# An antibody Fv against endonuclease YncB

## The starting complex

The starting design was an antibody Fv modelled against YncB, a thermonuclease-family endonuclease from the Rhizobium/Agrobacterium group.

Target sequence: MDGQKIRIADIDTPEVGEPKCSSELALGNRATDRMLELINEGPFEIKAWPGRDADRYGRKLRVLIRDGPSLGDILVSEGLARTWSGRREPWC

Starting design: VH: EVQLVQSGAEVKKPGASVKVSCEASGYTFTDYPTNWVRQATGQGPEWMGWMFPPEGETGYAQKFQGRVTLTGDTSISTAYMELSSLRSEDTAVYYCARGDRYSPGSYPLYLDLWGRGTLVTVSS VL: DIVMTQSPSILSASVGDRVTITCRASQTVYDFLAWYQQKPAEAPKLLIYKASNLQSGVPSRFSGSGSGTEFTLTISSLQPDDFGIYYCQQFLSRPFNFGQGTKVEIK

Predicted complex (target, then binder):
């Protein structure tokens, strides 16, 4: 969008770039498609992660907020993501 | 002890304003949004809005937009609800309640701590 | 606005009965739903958060289930202390409406 790489900081999603199994790739693709659907459903706010603007790879740490829960929380409720625990957890 | 202590009952005339206070103790006030909910006699609760203390960010129910102002004073861990242009229909018990701990991925999910309520009576 | 509709409006039951209260949302709220108990002259008390999670300090006879548009609160064995009014609340979008309430009366 603005040319910056964005990490959705409040959730852990399955990998699509370097998945460890085919089920992780499939779930990661579903999560990506669902996030795009949610983004397109209406307005939302983009908020910086508290105390840290970017990760060590230069990705901007952001949370997408729509009214009550974040868009990430909706993915978690649908089983397409997990709440971020402070580290990446395995999917398979 | 974790609690919310509200100011005392108020009697107001139509057209006046009321400001209810809600002092937090036993937890870090700036970590949680404070919500306001009212309940008229024999009715269910009605959510009015929330306020997040560090930045003063608010979200209002549209019904109250323009009449309600939610504020906080972090130096005394106190939230305030001011309702203007009072009408007899505003007679209710007004509760403050703590929402879920604010984080970027967790906006007010549920109200886990409630004040005892403040009766506001609006009568001519 | 998302409308929350509870059923039944009034429920009379005996101590020891299994009691089920239903909350229906006018559109999906995913699992962003809470249940509260309100006793006479008291503030509501949180029982269940995020549809199915039991709040700390709440007796294990209470449980919640459902997602999307239909949710249930179950009391597995009704106790004398459980009389009062039960409310659901959605927290997906403003206004975060409550249901109209279910009054539980104990015979």

Effects on binding were inferred from computed structures, and nothing was measured. Numbering is sequential along each chain; H: and L: mark the binder's heavy and light chains, and target residues have no prefix.

CDR-H3 reached from Lys47, Trp49 and Pro50 to the Asp67–Pro69 loop, which CDR-L3 also contacted. CDR-L1 lay against helical residues including Ile74 and Ser77. Each round modified the baseline, the best design up to that point.

## CDR-H3 and CDR-L1 around Pro69

Round 1 modified the binder through H:Leu109Tyr + L:Asp31Asn, and predicted affinity held steady. The tyrosine kept leucine's contact with Pro69 and added a hydrogen bond to Asp73, while L:Asn31 met Ser77 as aspartate had. Neither change was kept.

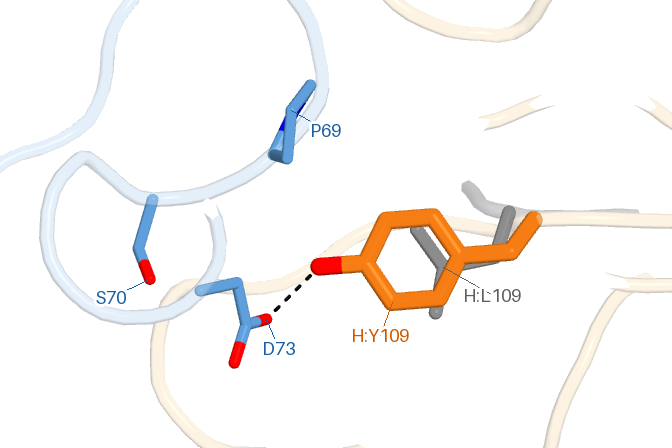
H:Leu109Tyr near Pro69, Ser70 and Asp73, with the old side chain gray, the new one orange and target residues blue. Throughout, dashed lines are the polar contacts of just the one model drawn; the text goes by what most predictions agree on, which may be fewer bonds.

Round 2 introduced H:Tyr102Ser + H:Tyr107Gly; relative to the baseline, predicted binding improved. H:Tyr102 had only grazed Lys47, whereas serine hydrogen-bonded to Asp73. H:Gly107 traded tyrosine's Lys47 hydrogen bond and Ile65 packing for a backbone-to-backbone bond with Gly68, and H:Ser103 gained bonds to Asp10 and Ser70. Smaller side chains probably let the loop settle closer. Both were carried forward.

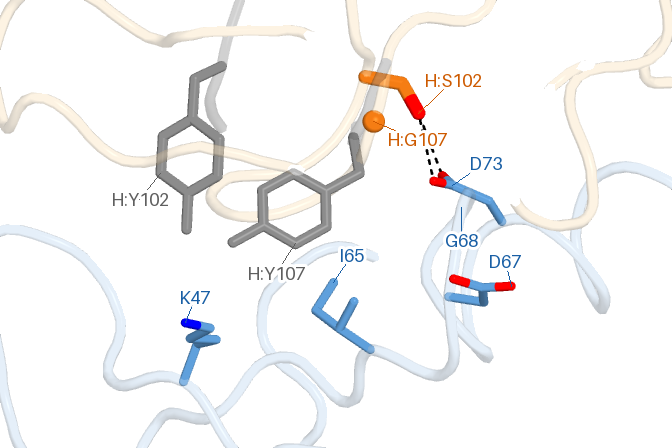
H:Tyr102Ser + H:Tyr107Gly with Lys47, Ile65, Gly68 and Asp73.

For H:Pro104Leu + H:Gly107Val, in round 3, modelled binding deteriorated. Leucine exchanged proline's Trp49 contact for Lys47 and Ile65, and valine touched Gly68 without the backbone bond. H:Ser102 also lost Asp73, although H:Ser103 gained a backbone bond to it. The added bulk may have displaced the loop, and the pair was dropped.

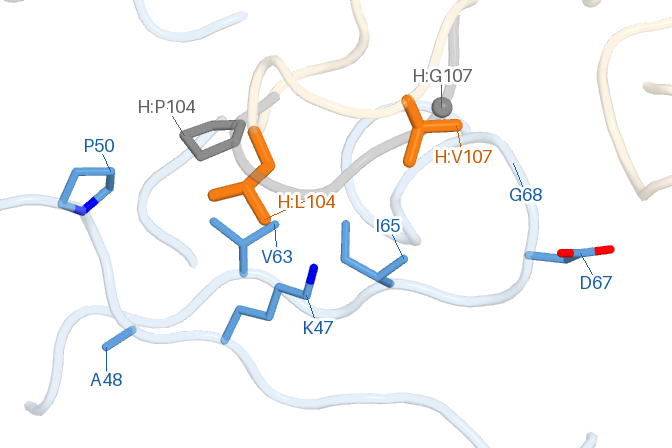
H:Pro104Leu + H:Gly107Val with Lys47, Pro50, Ile65 and Gly68.

Round 4 assessed L:Phe32Ile, whose predicted binding was on par with the baseline. The CDR-L1 ring had covered Pro69, Asp73, Ile74 and Ser77; isoleucine reached only Pro69, and hydrogen bonds to Asp73 and Gly68 disappeared elsewhere. The contacts did not explain this tolerance. Phenylalanine stayed.

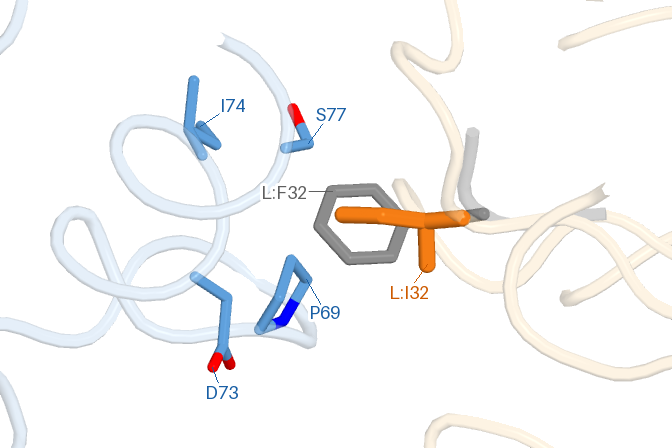
L:Phe32Ile with Pro69, Asp73, Ile74 and Ser77.

With H:Gly107Tyr + L:Tyr30Gln in round 5, predicted affinity fell sharply. H:Gly107 had bonded to Gly68, and L:Tyr30 had bonded to Arg34 while resting against Ile74 and Glu78. The variant could not be placed reliably, so its contacts were unknown. Restoring bulk at H:107 and removing the light-chain ring were both plausible causes; neither change was retained.

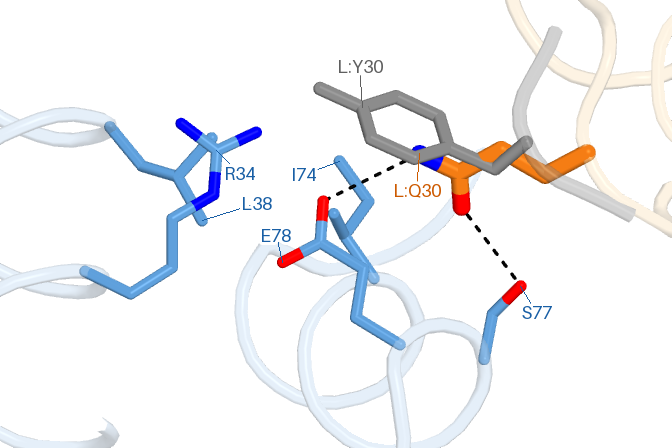
L:Tyr30Gln with Arg34, Ile74 and Glu78.

## CDR-L3 and the Asp67 loop

Round 6 introduced L:Asp31Lys + L:Arg94Gly; computed binding deteriorated greatly. L:Asp31 had touched Ser77, and L:Arg94 had held Asp67 by a salt bridge, packing and a backbone hydrogen bond. Neither replacement made a stable contact, and the binder adopted a different pose. Charge reversal or a more flexible CDR-L3 could have been responsible. The baseline stood.

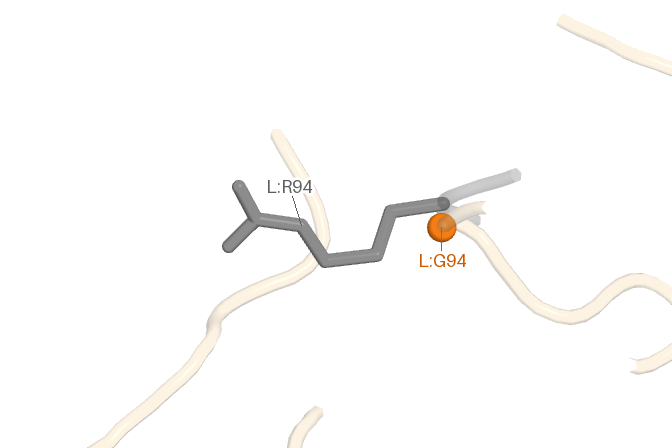
L:Arg94Gly, with the old binder laid onto the new pose and no target residue close enough to draw.

For L:Leu92Gly, in round 7, predicted binding improved. Leucine had contacted Pro69 and bonded to Gly68 through its backbone; glycine only skimmed the loop. L:Arg94, however, gained a backbone-to-backbone bond with Asp67, while L:Tyr30 lost Arg34 and Glu78. Glycine may have let CDR-L3 align better with the target's main chain. This change entered the baseline.

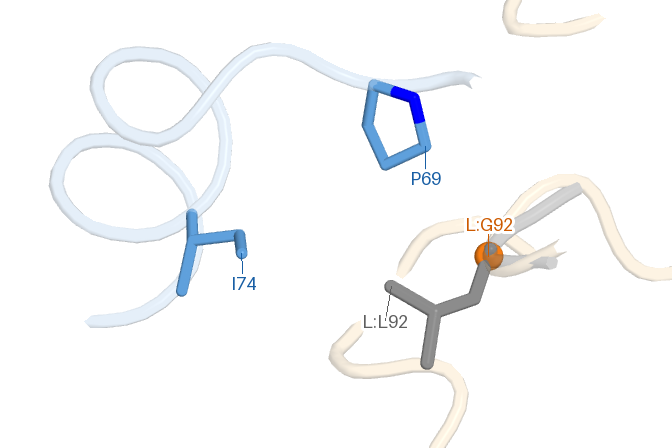
L:Leu92Gly with Pro69 and Ile74.

## The CDR-H3 tip near Asp10 and Asp73

Round 8 assessed H:Ser102Tyr + H:Pro104Phe, whose modelled binding was weaker than the baseline's. Phenylalanine added Val63 to proline's contacts with Trp49 and Pro50, but tyrosine lost the Asp73 bond and found no lasting partner. H:Ser103 also let go of Asp10 and Ser70. Extra hydrophobic contact apparently did not offset these polar losses, and the pair was discarded.

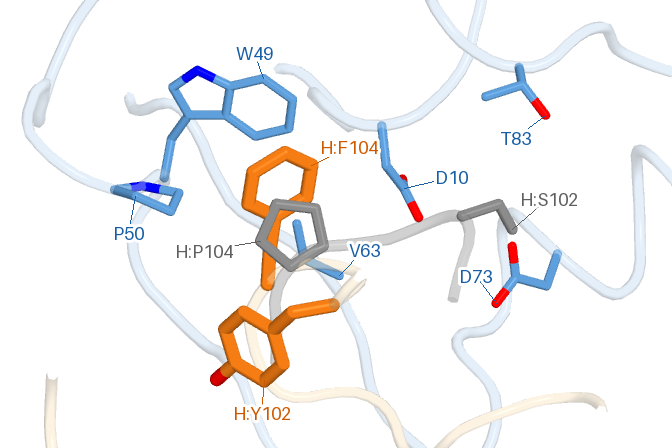
H:Ser102Tyr + H:Pro104Phe with Asp10, Trp49, Pro50, Val63 and Asp73.

Round 9 modified the same positions through H:Ser102Lys + H:Pro104Tyr, and predicted affinity held steady. Lysine replaced serine's hydrogen bond to Asp73 with a salt bridge. Tyrosine covered Trp49, Pro50 and Val63 and hydrogen-bonded to Asp10. H:Ser103 again lost Asp10 and Ser70, but both aspartates now had partners, which may explain the difference from round 8. The baseline was unchanged.

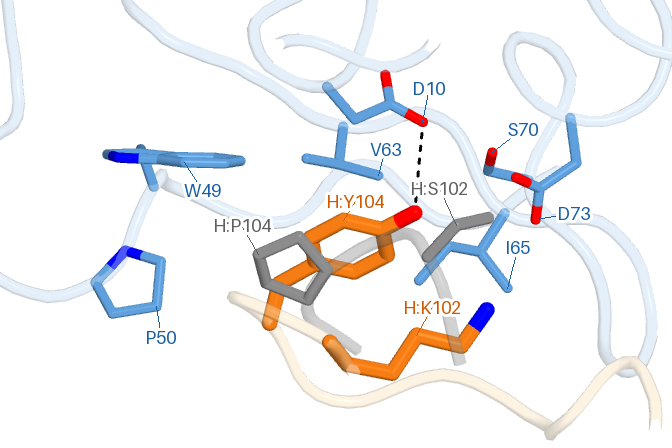
H:Ser102Lys + H:Pro104Tyr with Asp10, Trp49, Pro50, Val63 and Asp73.

Round 10 introduced H:Ser102Asp + H:Ser106Gly; predicted binding deteriorated severely. The serines had engaged Asp73 and Pro69, respectively, and the variant gave no dependable binding arrangement. A carboxylate facing Asp73 would be expected to repel it, though glycine could also have loosened the loop. Both serines stayed.

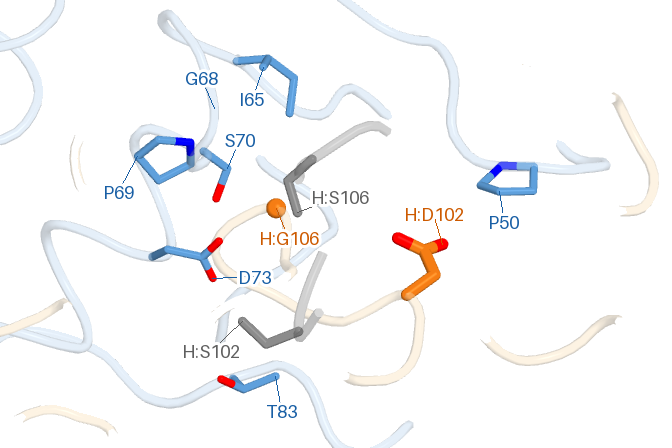
H:Ser102Asp + H:Ser106Gly laid onto the earlier design's pose, with Pro69, Ser70 and Asp73.

## The Asp67–Ser70 loop and its flanks

For H:Leu109Tyr + L:Arg94Met, in round 11, computed binding improved. H:Leu109 had by then no persistent contact, whereas tyrosine lay against Pro69 and hydrogen-bonded to Asp73 and the Ser70 backbone. Methionine gave up the Asp67 salt bridge but kept the backbone pairing and rested against that residue. H:Gly105 gained a backbone bond to Lys47. Both changes were adopted. The tyrosine had brought no net gain in round 1, so the benefit may have depended on the remodelled loops or on methionine.

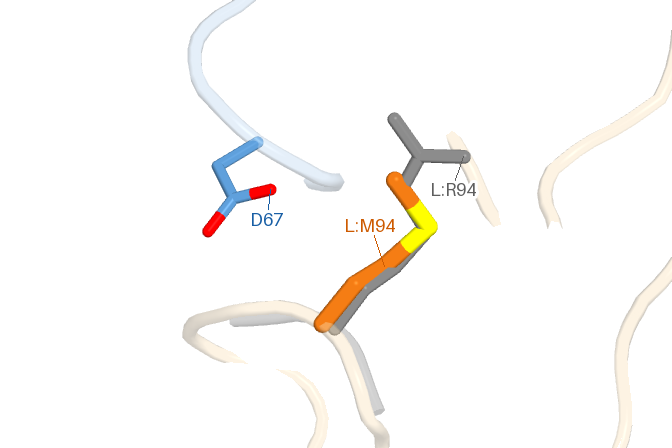
L:Arg94Met with Asp67.

Round 12 assessed L:Tyr30Phe, whose predicted binding matched the baseline. Either ring contacted Ile74, and the hydroxyl was probably dispensable because its Arg34 bond had already gone. The H:Gly105 bond to Lys47 was lost at no evident cost. Tyrosine was retained.

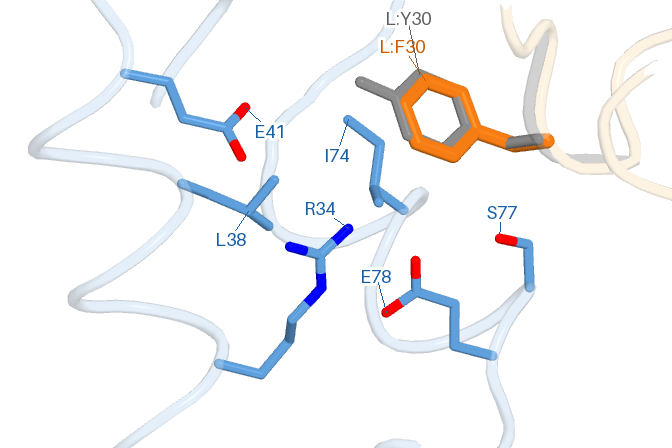
L:Tyr30Phe with Arg34, Ile74 and Glu78.

With H:Pro104Val + L:Gly92Pro in round 13, predicted affinity fell steeply. H:Pro104 had sat against Trp49 and Pro50, and L:Gly92 had brushed Asp67 and Pro69. No trustworthy placement emerged for the variant. Removing one proline and adding another could have distorted either CDR3 loop, and neither change was kept.

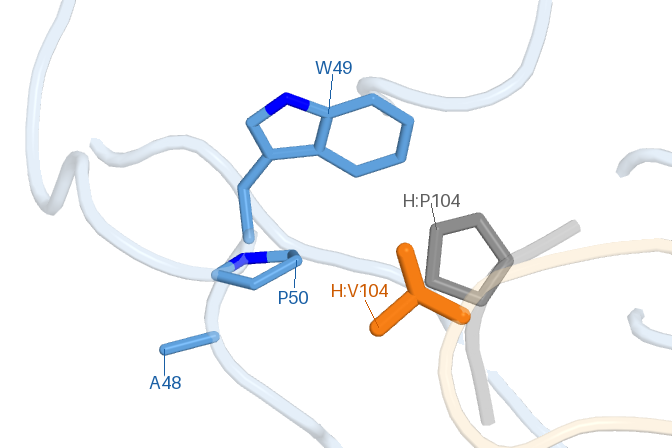
H:Pro104Val with Ala48, Trp49 and Pro50.

Round 14 introduced L:Phe32Met + L:Phe91Ile; modelled binding deteriorated markedly. Methionine kept the ring's contacts except Ser77, and L:91 remained at the fringe of Pro69. H:Tyr109 lost its Ser70 bond, and L:Met94 lost a backbone bond to Asp67. Since L:32 had tolerated isoleucine earlier, L:Phe91 may have supported the neighbouring loops, but it was never changed alone. Both phenylalanines stayed.

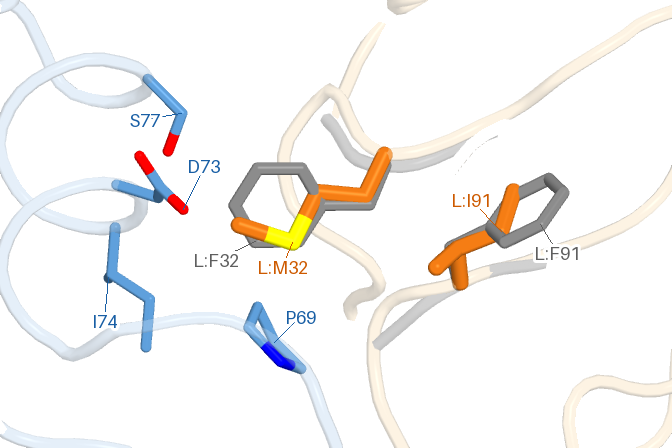
L:Phe32Met + L:Phe91Ile with Pro69, Asp73, Ile74 and Ser77.

For H:Ser106Thr, in round 15, predicted binding held steady. Threonine added Ser70 to serine's Pro69 contact, and H:Pro104 reached Val63, but the bonds from H:Ser103 to Ser70 and H:Gly105 to Lys47 disappeared. Gains and losses seemed to cancel, and serine remained.

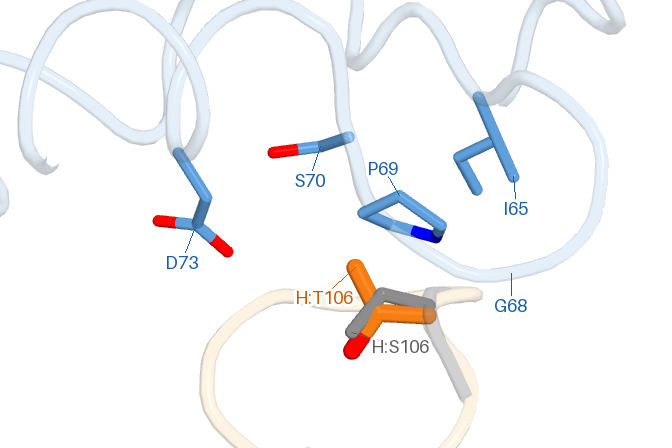
H:Ser106Thr with Gly68, Pro69 and Ser70.

## What the predictions favored

The best design came from round 11 and carried H:Tyr102Ser + H:Tyr107Gly + H:Leu109Tyr + L:Leu92Gly + L:Arg94Met. Its predicted binding was far better than the start's, although the modelled interface was only moderately confident.

Final design: VH: EVQLVQSGAEVKKPGASVKVSCEASGYTFTDYPTNWVRQATGQGPEWMGWMFPPEGETGYAQKFQGRVTLTGDTSISTAYMELSSLRSEDTAVYYCARGDRSSPGSGPYYLDLWGRGTLVTVSS VL: DIVMTQSPSILSASVGDRVTITCRASQTVYDFLAWYQQKPAEAPKLLIYKASNLQSGVPSRFSGSGSGTEFTLTISSLQPDDFGIYYCQQFGSMPFNFGQGTKVEIK

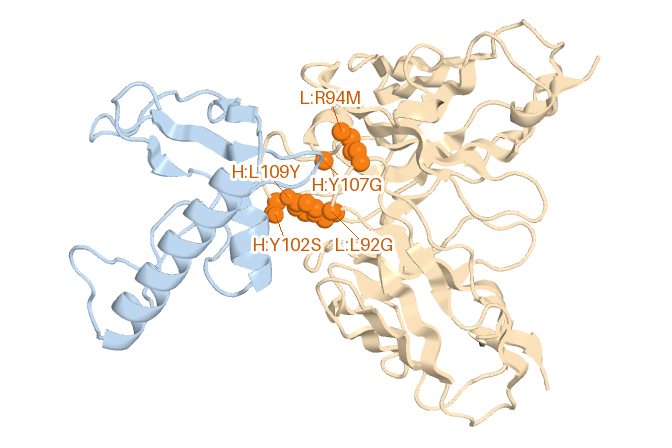
The final complex, with the target pale blue, the binder pale orange and side chains that differ from the start as orange spheres.

The predictions favored a close backbone fit along Asp67–Pro69, with glycine at H:107 and L:92. L:94 paired with the Asp67 backbone and did not need a positive charge. Around Asp10, Ser70 and Asp73, they favored hydrogen-bond donors: serines at H:102 and H:103, and tyrosine at H:109. Proline at H:104 suited Trp49 and Pro50, although tyrosine there was tolerated alongside H:Lys102. H:Glu57 supplied a salt bridge to Lys47, and nonpolar surface at L:30 and L:32 covered Ile74 and Pro69.

The features to avoid came from paired changes and were therefore less certain: an acid at H:102, bulk at H:107, aliphatic replacements for H:Pro104, proline at L:92, loss of the L:Phe91 ring, and lysine at L:31 combined with glycine at L:94.